The surface this antibody Fv covers is a patch of strands, with an adjoining helix and loops, on a LytTR family DNA-binding domain-containing protein from Enterococcus faecalis. The interfaces described here are computer models, and every effect on binding is predicted from them, not measured.

Target sequence: MWQQSFFFESSSVSHKIVLHLENGEIEFYGSLKEIEEQSNDFYRCHKSYLINRKHISKVIKSERIVEMSNGERCLVSVRAMKNL

Starting antibody: VH: QVQLQESGPGLVKPSETLSLTCTVSGGSLFGPRRNWGWIRQPPGKGLEWIGSIYPLGITFYNPSLKSRVTISVDTSKNQFSLKMNSMTAADTAVYYCARQITGIGRGPVTDPADYFDYWGQGTLVTVSS VL: QSALTQPPSVSGAPGQRVAISCTGSSANIGAGSAVHWYQQLPRTAPKLLIYGNNQRPSGVPDRFSGSQSGTSASLVITGLQPEDEADYFCQSYDVSLSALVFGTGTKVTVL

H: and L: mark the antibody's heavy and light chains, each numbered sequentially, and residues without a prefix belong to the target. Each mutant is made from, and compared with, the best design so far, called the template.

Problem: Would the H:G105I, H:R106Q mutant be predicted to outcompete the template for the target?

Solution: No, plausibly it would lose. In CDR-H3, H:Gly105 makes a backbone hydrogen bond with Glu25, and H:Arg106 forms salt bridges with Glu9 and Glu25. The mutant cannot be placed reliably on the target. Losing the positive charge may hurt, but the substitutions' effects cannot be separated.

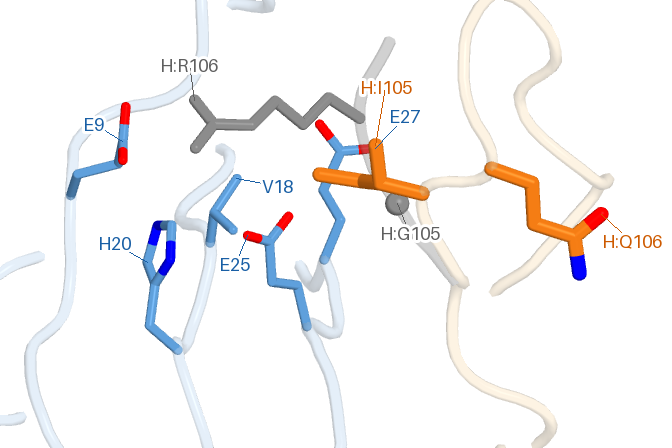
H:G105I and H:R106Q near Glu9 and Glu25, with old side chains gray, new ones orange and target residues blue. The close-ups each come from a single predicted structure, whose polar contacts are dashed; the text counts only contacts that most of the models share.

Problem: Does H:P32L cost us any predicted binding?

Solution: No, it holds about level. H:Pro32 in CDR-H1 has no consistent partner, whereas leucine rests against Ile26. H:Pro55 also reaches Ile26, and H:Ile58 reaches Phe42. These added nonpolar contacts bring no clear benefit, and proline stays.

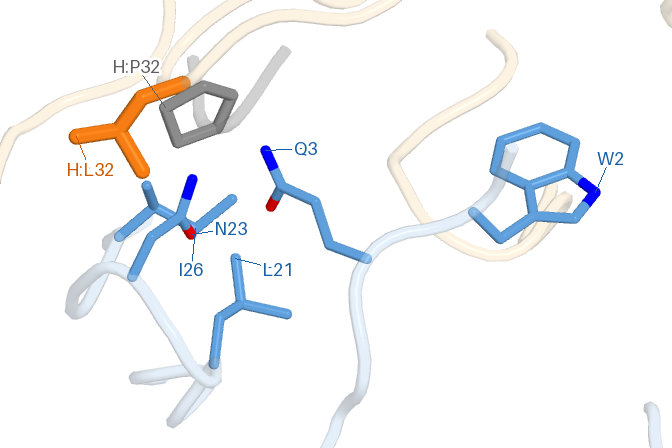
H:P32L with Leu21 and Ile26.

Problem: Assuming the L:Y93I mutant were built, would we expect it to beat the template?

Solution: Probably not; it would fall short. L:Tyr93 in CDR-L3 lies against Tyr29, and with isoleucine the binding arrangement becomes uncertain. A short, branched side chain may be a poor substitute for a broad aromatic face.

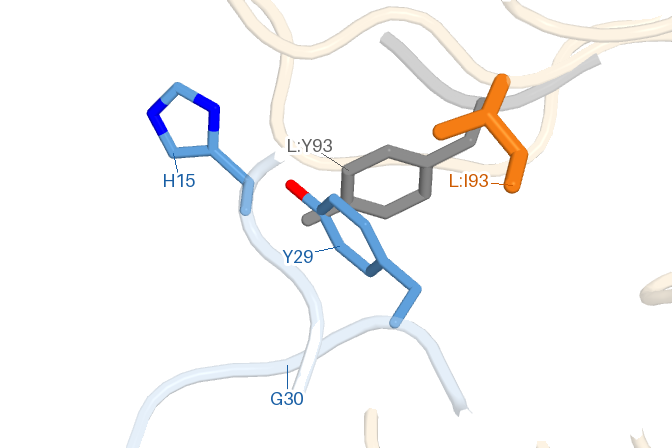
L:Y93I with His15 and Tyr29.

Problem: Would the H:D114V mutant be predicted to bind more weakly than the template, or more strongly?

Solution: More weakly, most likely. H:Asp114 in CDR-H3 touches Tyr29 and hydrogen-bonds to its backbone. Valine's side chain cannot make that bond, which may contribute, though the mutant yields no dependable complex to inspect.

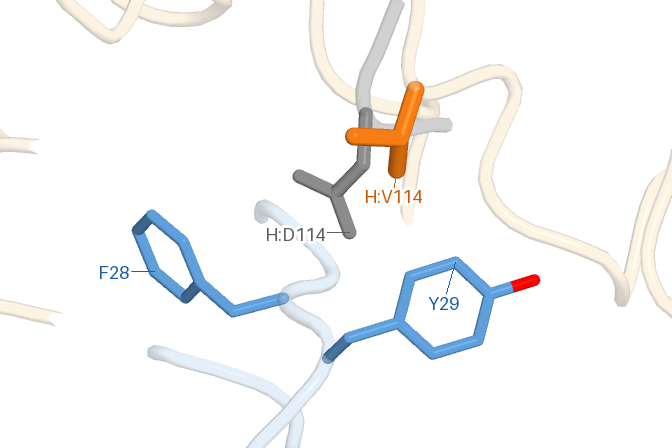
H:D114V with Phe28 and Tyr29.

Problem: Does H:R106V reduce the predicted affinity for the target?

Solution: Yes, sharply. Valine has neither the reach nor the charge to pair with Glu9 and Glu25, and the antibody finds no convincing placement. With arginine alone replaced, the result suggests that this template relies on a positive charge beside those glutamates.

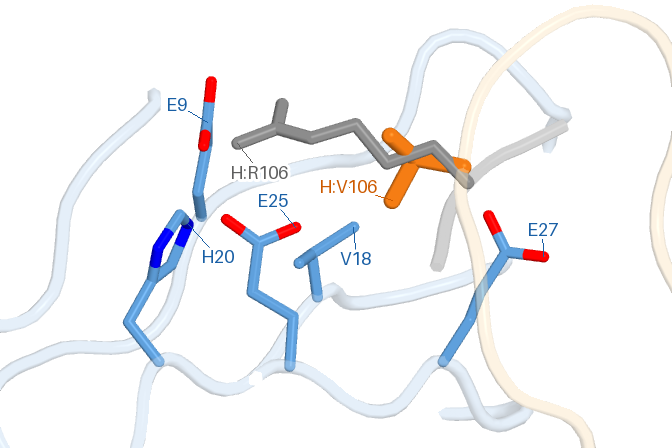
H:R106V with Glu9 and Glu25.

Problem: Would the H:I58H, H:F60N mutant be expected to bind less well than the template?

Solution: Yes, much less well. In CDR-H2, H:Ile58 meets Phe8 and Ile35, while H:Phe60 covers Phe28, Gly30, Glu34 and Ile35. No trustworthy complex emerges for the mutant. More polar side chains probably suit this largely hydrophobic patch badly, although neither substitution can be blamed individually.

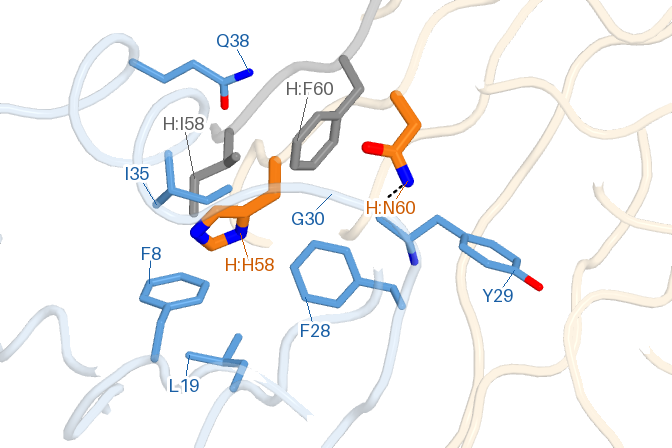
H:I58H and H:F60N with Phe8, Phe28 and Ile35.

Problem: Would the H:D114K, L:Y93M mutant outcompete the template in the predictions?

Solution: No, plausibly it would lose by a wide margin. Both original residues contact Tyr29. Lysine reverses the aspartate's charge, methionine removes the aromatic ring, and the docking becomes unreliable. Their separate effects are unknown, but the result fits the earlier losses at both positions.

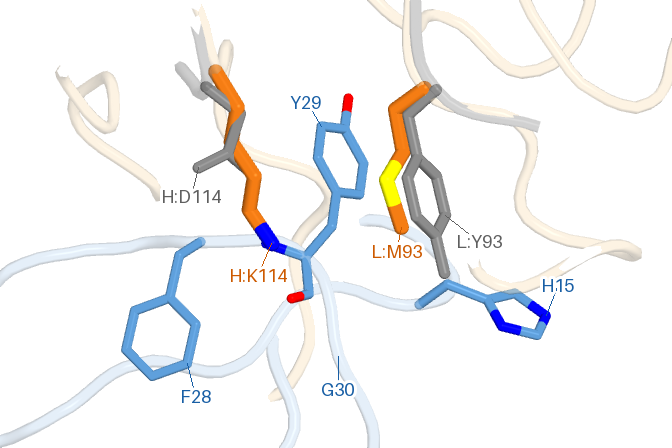
H:D114K and L:Y93M near Tyr29, with the mutant laid onto the template's pose.

Problem: Does combining H:P55Y and H:G105K cost us any predicted binding?

Solution: No, it gains binding. H:Pro55 in CDR-H2 has no steady partner, but tyrosine lies against Trp2 and Leu21 and hydrogen-bonds to the backbone of Gln3. H:Lys105 keeps glycine's backbone bond with Glu25 and adds contact with Val18. Elsewhere, H:Pro32 meets Leu21 and Ile26, and H:Lys66 forms a salt bridge with Glu34. The wider coverage probably helps, though the credit cannot be divided. Both substitutions enter the template.

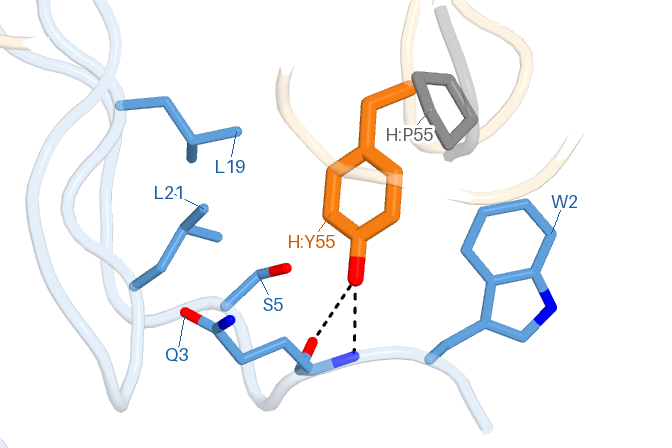
H:P55Y with Trp2, Gln3 and Leu21.

Problem: Assuming the H:T102V mutant were built, would it be predicted to beat the template?

Solution: Most likely, yes. In CDR-H3, threonine touches Phe28, while valine touches Ile26 instead, and H:Lys105 now also leans on Glu25. Exchanging a hydroxyl for a methyl plausibly suits these nonpolar neighbours. The gain comes despite losing the H:Pro32 contact with Ile26, the H:Lys66 salt bridge and the H:Asp114 hydrogen bond, so that bond is not indispensable here. Valine is carried forward.

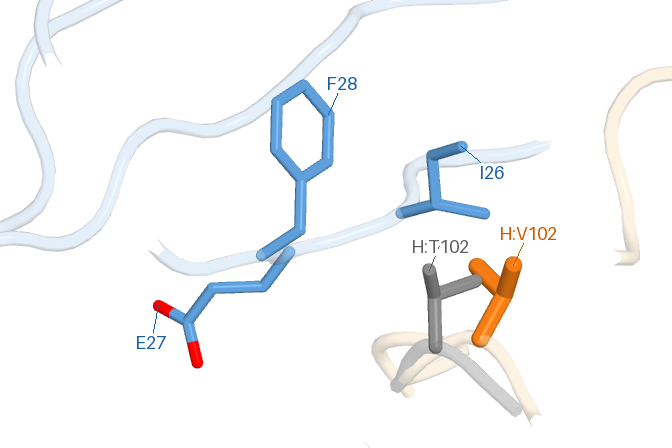
H:T102V with Ile26 and Phe28.

Problem: Would we expect the L:S33L mutant to bind more weakly than the template, or more strongly?

Solution: More weakly, most likely. L:Ser33 in CDR-L1 hydrogen-bonds to Tyr29, and leucine can only rest against it. H:Asp114 regains its backbone bond and touches Phe28, and L:Tyr93 reaches His15, yet these additions apparently cannot make up for losing a small polar partner for Tyr29.

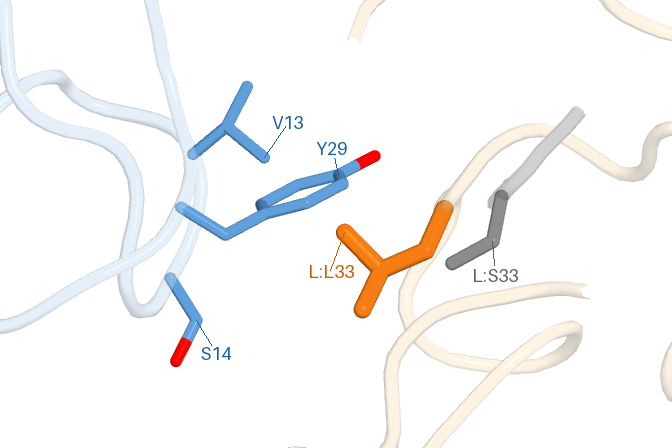
L:S33L with Ser14 and Tyr29.

Problem: Does H:R33W reduce the predicted affinity for the target?

Solution: No, it raises it greatly. H:Arg33 in CDR-H1 only grazes Asn23, while tryptophan spreads across Gln3, Leu21, Asn23 and Ile26. Its broad ring probably shields the leucine and isoleucine from water better than a flexible, charged chain does. Although H:Asp114 loses its packing against Tyr29, this mutant becomes the template.

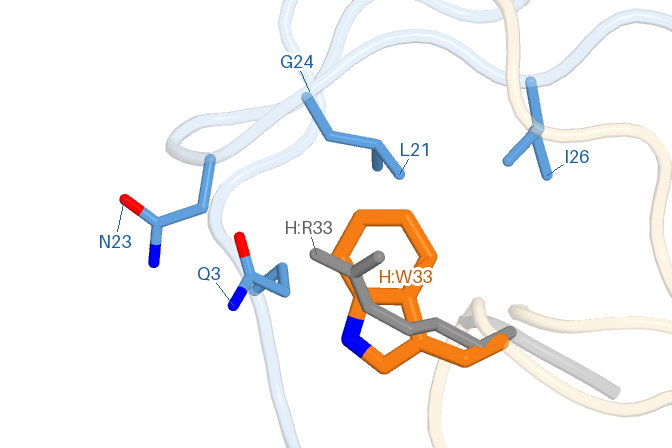
H:R33W with Gln3, Leu21, Asn23 and Ile26.

Problem: Would the H:Y54D mutant be predicted to bind less well than the template?

Solution: Yes, far less well. H:Tyr54 in CDR-H2 sits against Phe28, whereas aspartate finds no lasting partner. H:Trp33 also loses Gln3, and H:Tyr55 loses Trp2. The ring seems both to cover a hydrophobic spot and to support nearby aromatics, which a small charged group cannot do.

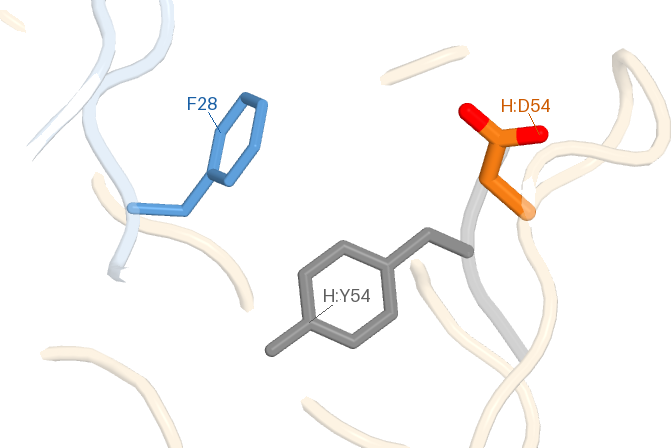
H:Y54D with Phe28.

Problem: Would the H:K105F mutant be expected to outcompete the template?

Solution: No, plausibly it would lose heavily. Phenylalanine keeps lysine's contacts with Val18 and Glu25, including the backbone bond, and adds Ile26 and Glu27. H:Phe60 gains Ile35 and H:Asp114 regains Tyr29, while H:Pro32 and H:Trp33 both lose Gln3. The contacts do not readily explain so large a drop. Possibly lysine's charge suits the flanking glutamates better than a nonpolar ring.

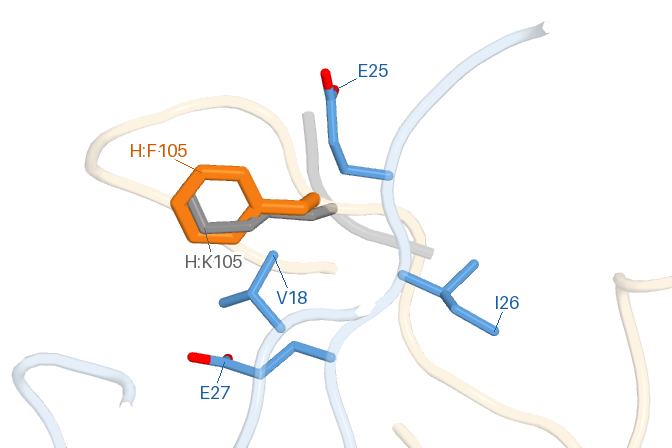
H:K105F with Val18, Glu25, Ile26 and Glu27.

Problem: Does L:S33Y cost us any predicted binding?

Solution: Yes, a great deal is lost. Tyrosine trades serine's hydrogen bond to Tyr29 for packing against it, and bonds to the backbone of Ser14. The antibody shifts, and H:Trp33 loses Gln3, Leu21 and Asn23. Together with the leucine result, this suggests that the position favors a small side chain.

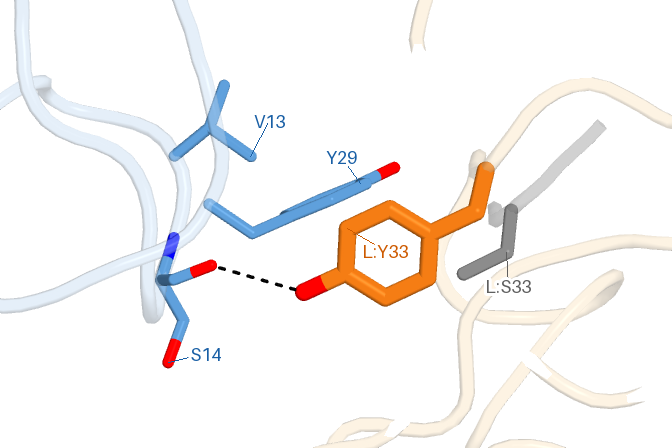
L:S33Y with Ser14 and Tyr29.

Problem: Assuming the H:I58Y mutant were built, would we expect it to beat the template?

Solution: Probably not; it would fall far short. In this template isoleucine contacts Ile35, while tyrosine reaches Phe8, Ile35, Gln38 and Ser39. H:Phe60 gains Ile35, but H:Tyr55 loses Trp2. A larger, partly polar ring may fit awkwardly beside the helix, though the contacts leave the size of the loss unexplained.

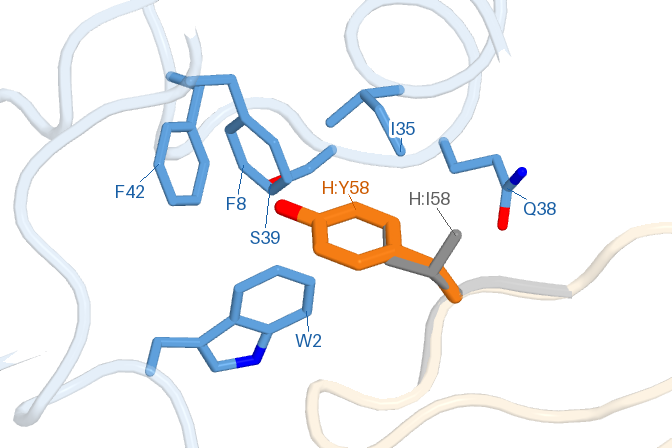
H:I58Y with Phe8, Ile35, Gln38 and Ser39.

Problem: Would the H:S28R mutant be predicted to bind more weakly than the template, or more strongly?

Solution: More weakly, most likely. H:Ser28 in CDR-H1 makes no regular contact, and arginine merely brushes Met1, while H:Trp33 loses Gln3. The new charge finds no salt-bridge partner on the target and may disturb the loop. Serine stays.

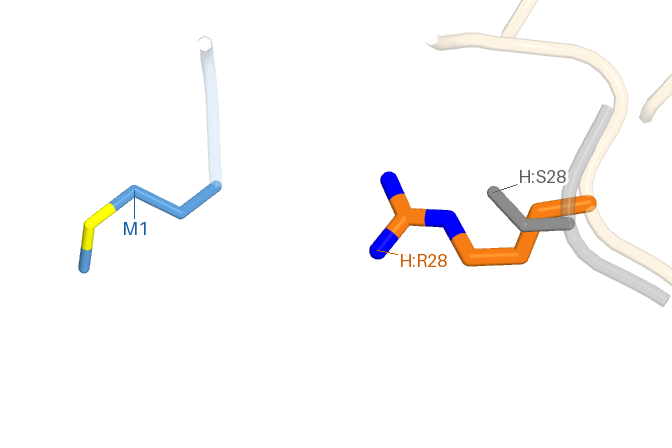
H:S28R with Met1.

The best design overall carries H:R33W, H:P55Y, H:T102V and H:G105K. It is predicted to bind far better than the starting antibody, and its interface is modelled with confidence.

Final antibody: VH: QVQLQESGPGLVKPSETLSLTCTVSGGSLFGPWRNWGWIRQPPGKGLEWIGSIYYLGITFYNPSLKSRVTISVDTSKNQFSLKMNSMTAADTAVYYCARQIVGIKRGPVTDPADYFDYWGQGTLVTVSS VL: QSALTQPPSVSGAPGQRVAISCTGSSANIGAGSAVHWYQQLPRTAPKLLIYGNNQRPSGVPDRFSGSQSGTSASLVITGLQPEDEADYFCQSYDVSLSALVFGTGTKVTVL

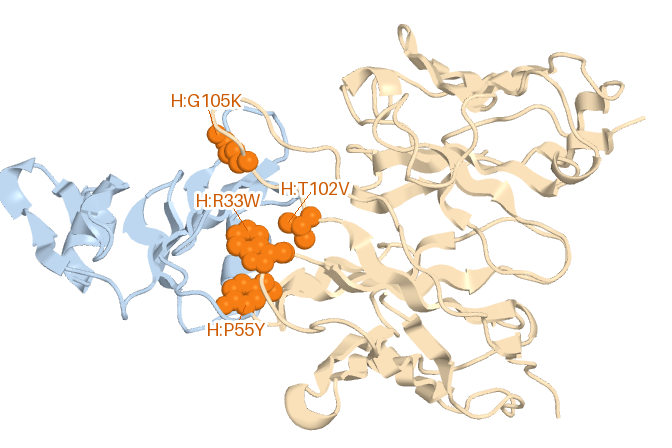
The whole final complex, with the target pale blue, the antibody pale orange and side chains that differ from the start as orange spheres.

For this target, the predictions favor nonpolar cover over Trp2, Leu21, Ile26 and Phe28. H:Trp33 and H:Val102 each improve predicted binding alone, while H:Tyr55 is supported only in combination with H:Lys105. Aromatic H:Tyr54 and H:Phe60 cover Phe28, and aliphatic H:Ile58 sits against Ile35, beside the hydrogen bonds from H:Thr59 to Gln38.

Along the acidic strand, the models favor backbone pairing of H:Gly103 with Glu27 and H:Lys105 with Glu25, with positive side chains nearby. H:Arg106 appears worth keeping, although its salt bridges are not among the final contacts. Around Tyr29, they prefer a ring at L:Tyr93 and a small hydrogen-bonding group at L:Ser33. Replacing H:Asp114 fares poorly in the early template, even though its contacts later fade.

The predictions argue against small polar or charged replacements on the hydrophobic patch, bulk at L:Ser33, and rings at H:Ile58 or H:Lys105. Extra contacts alone are a poor guide, since several mutants touch more of the target locally, lose contact around Trp2 or Gln3, and are predicted to bind worse.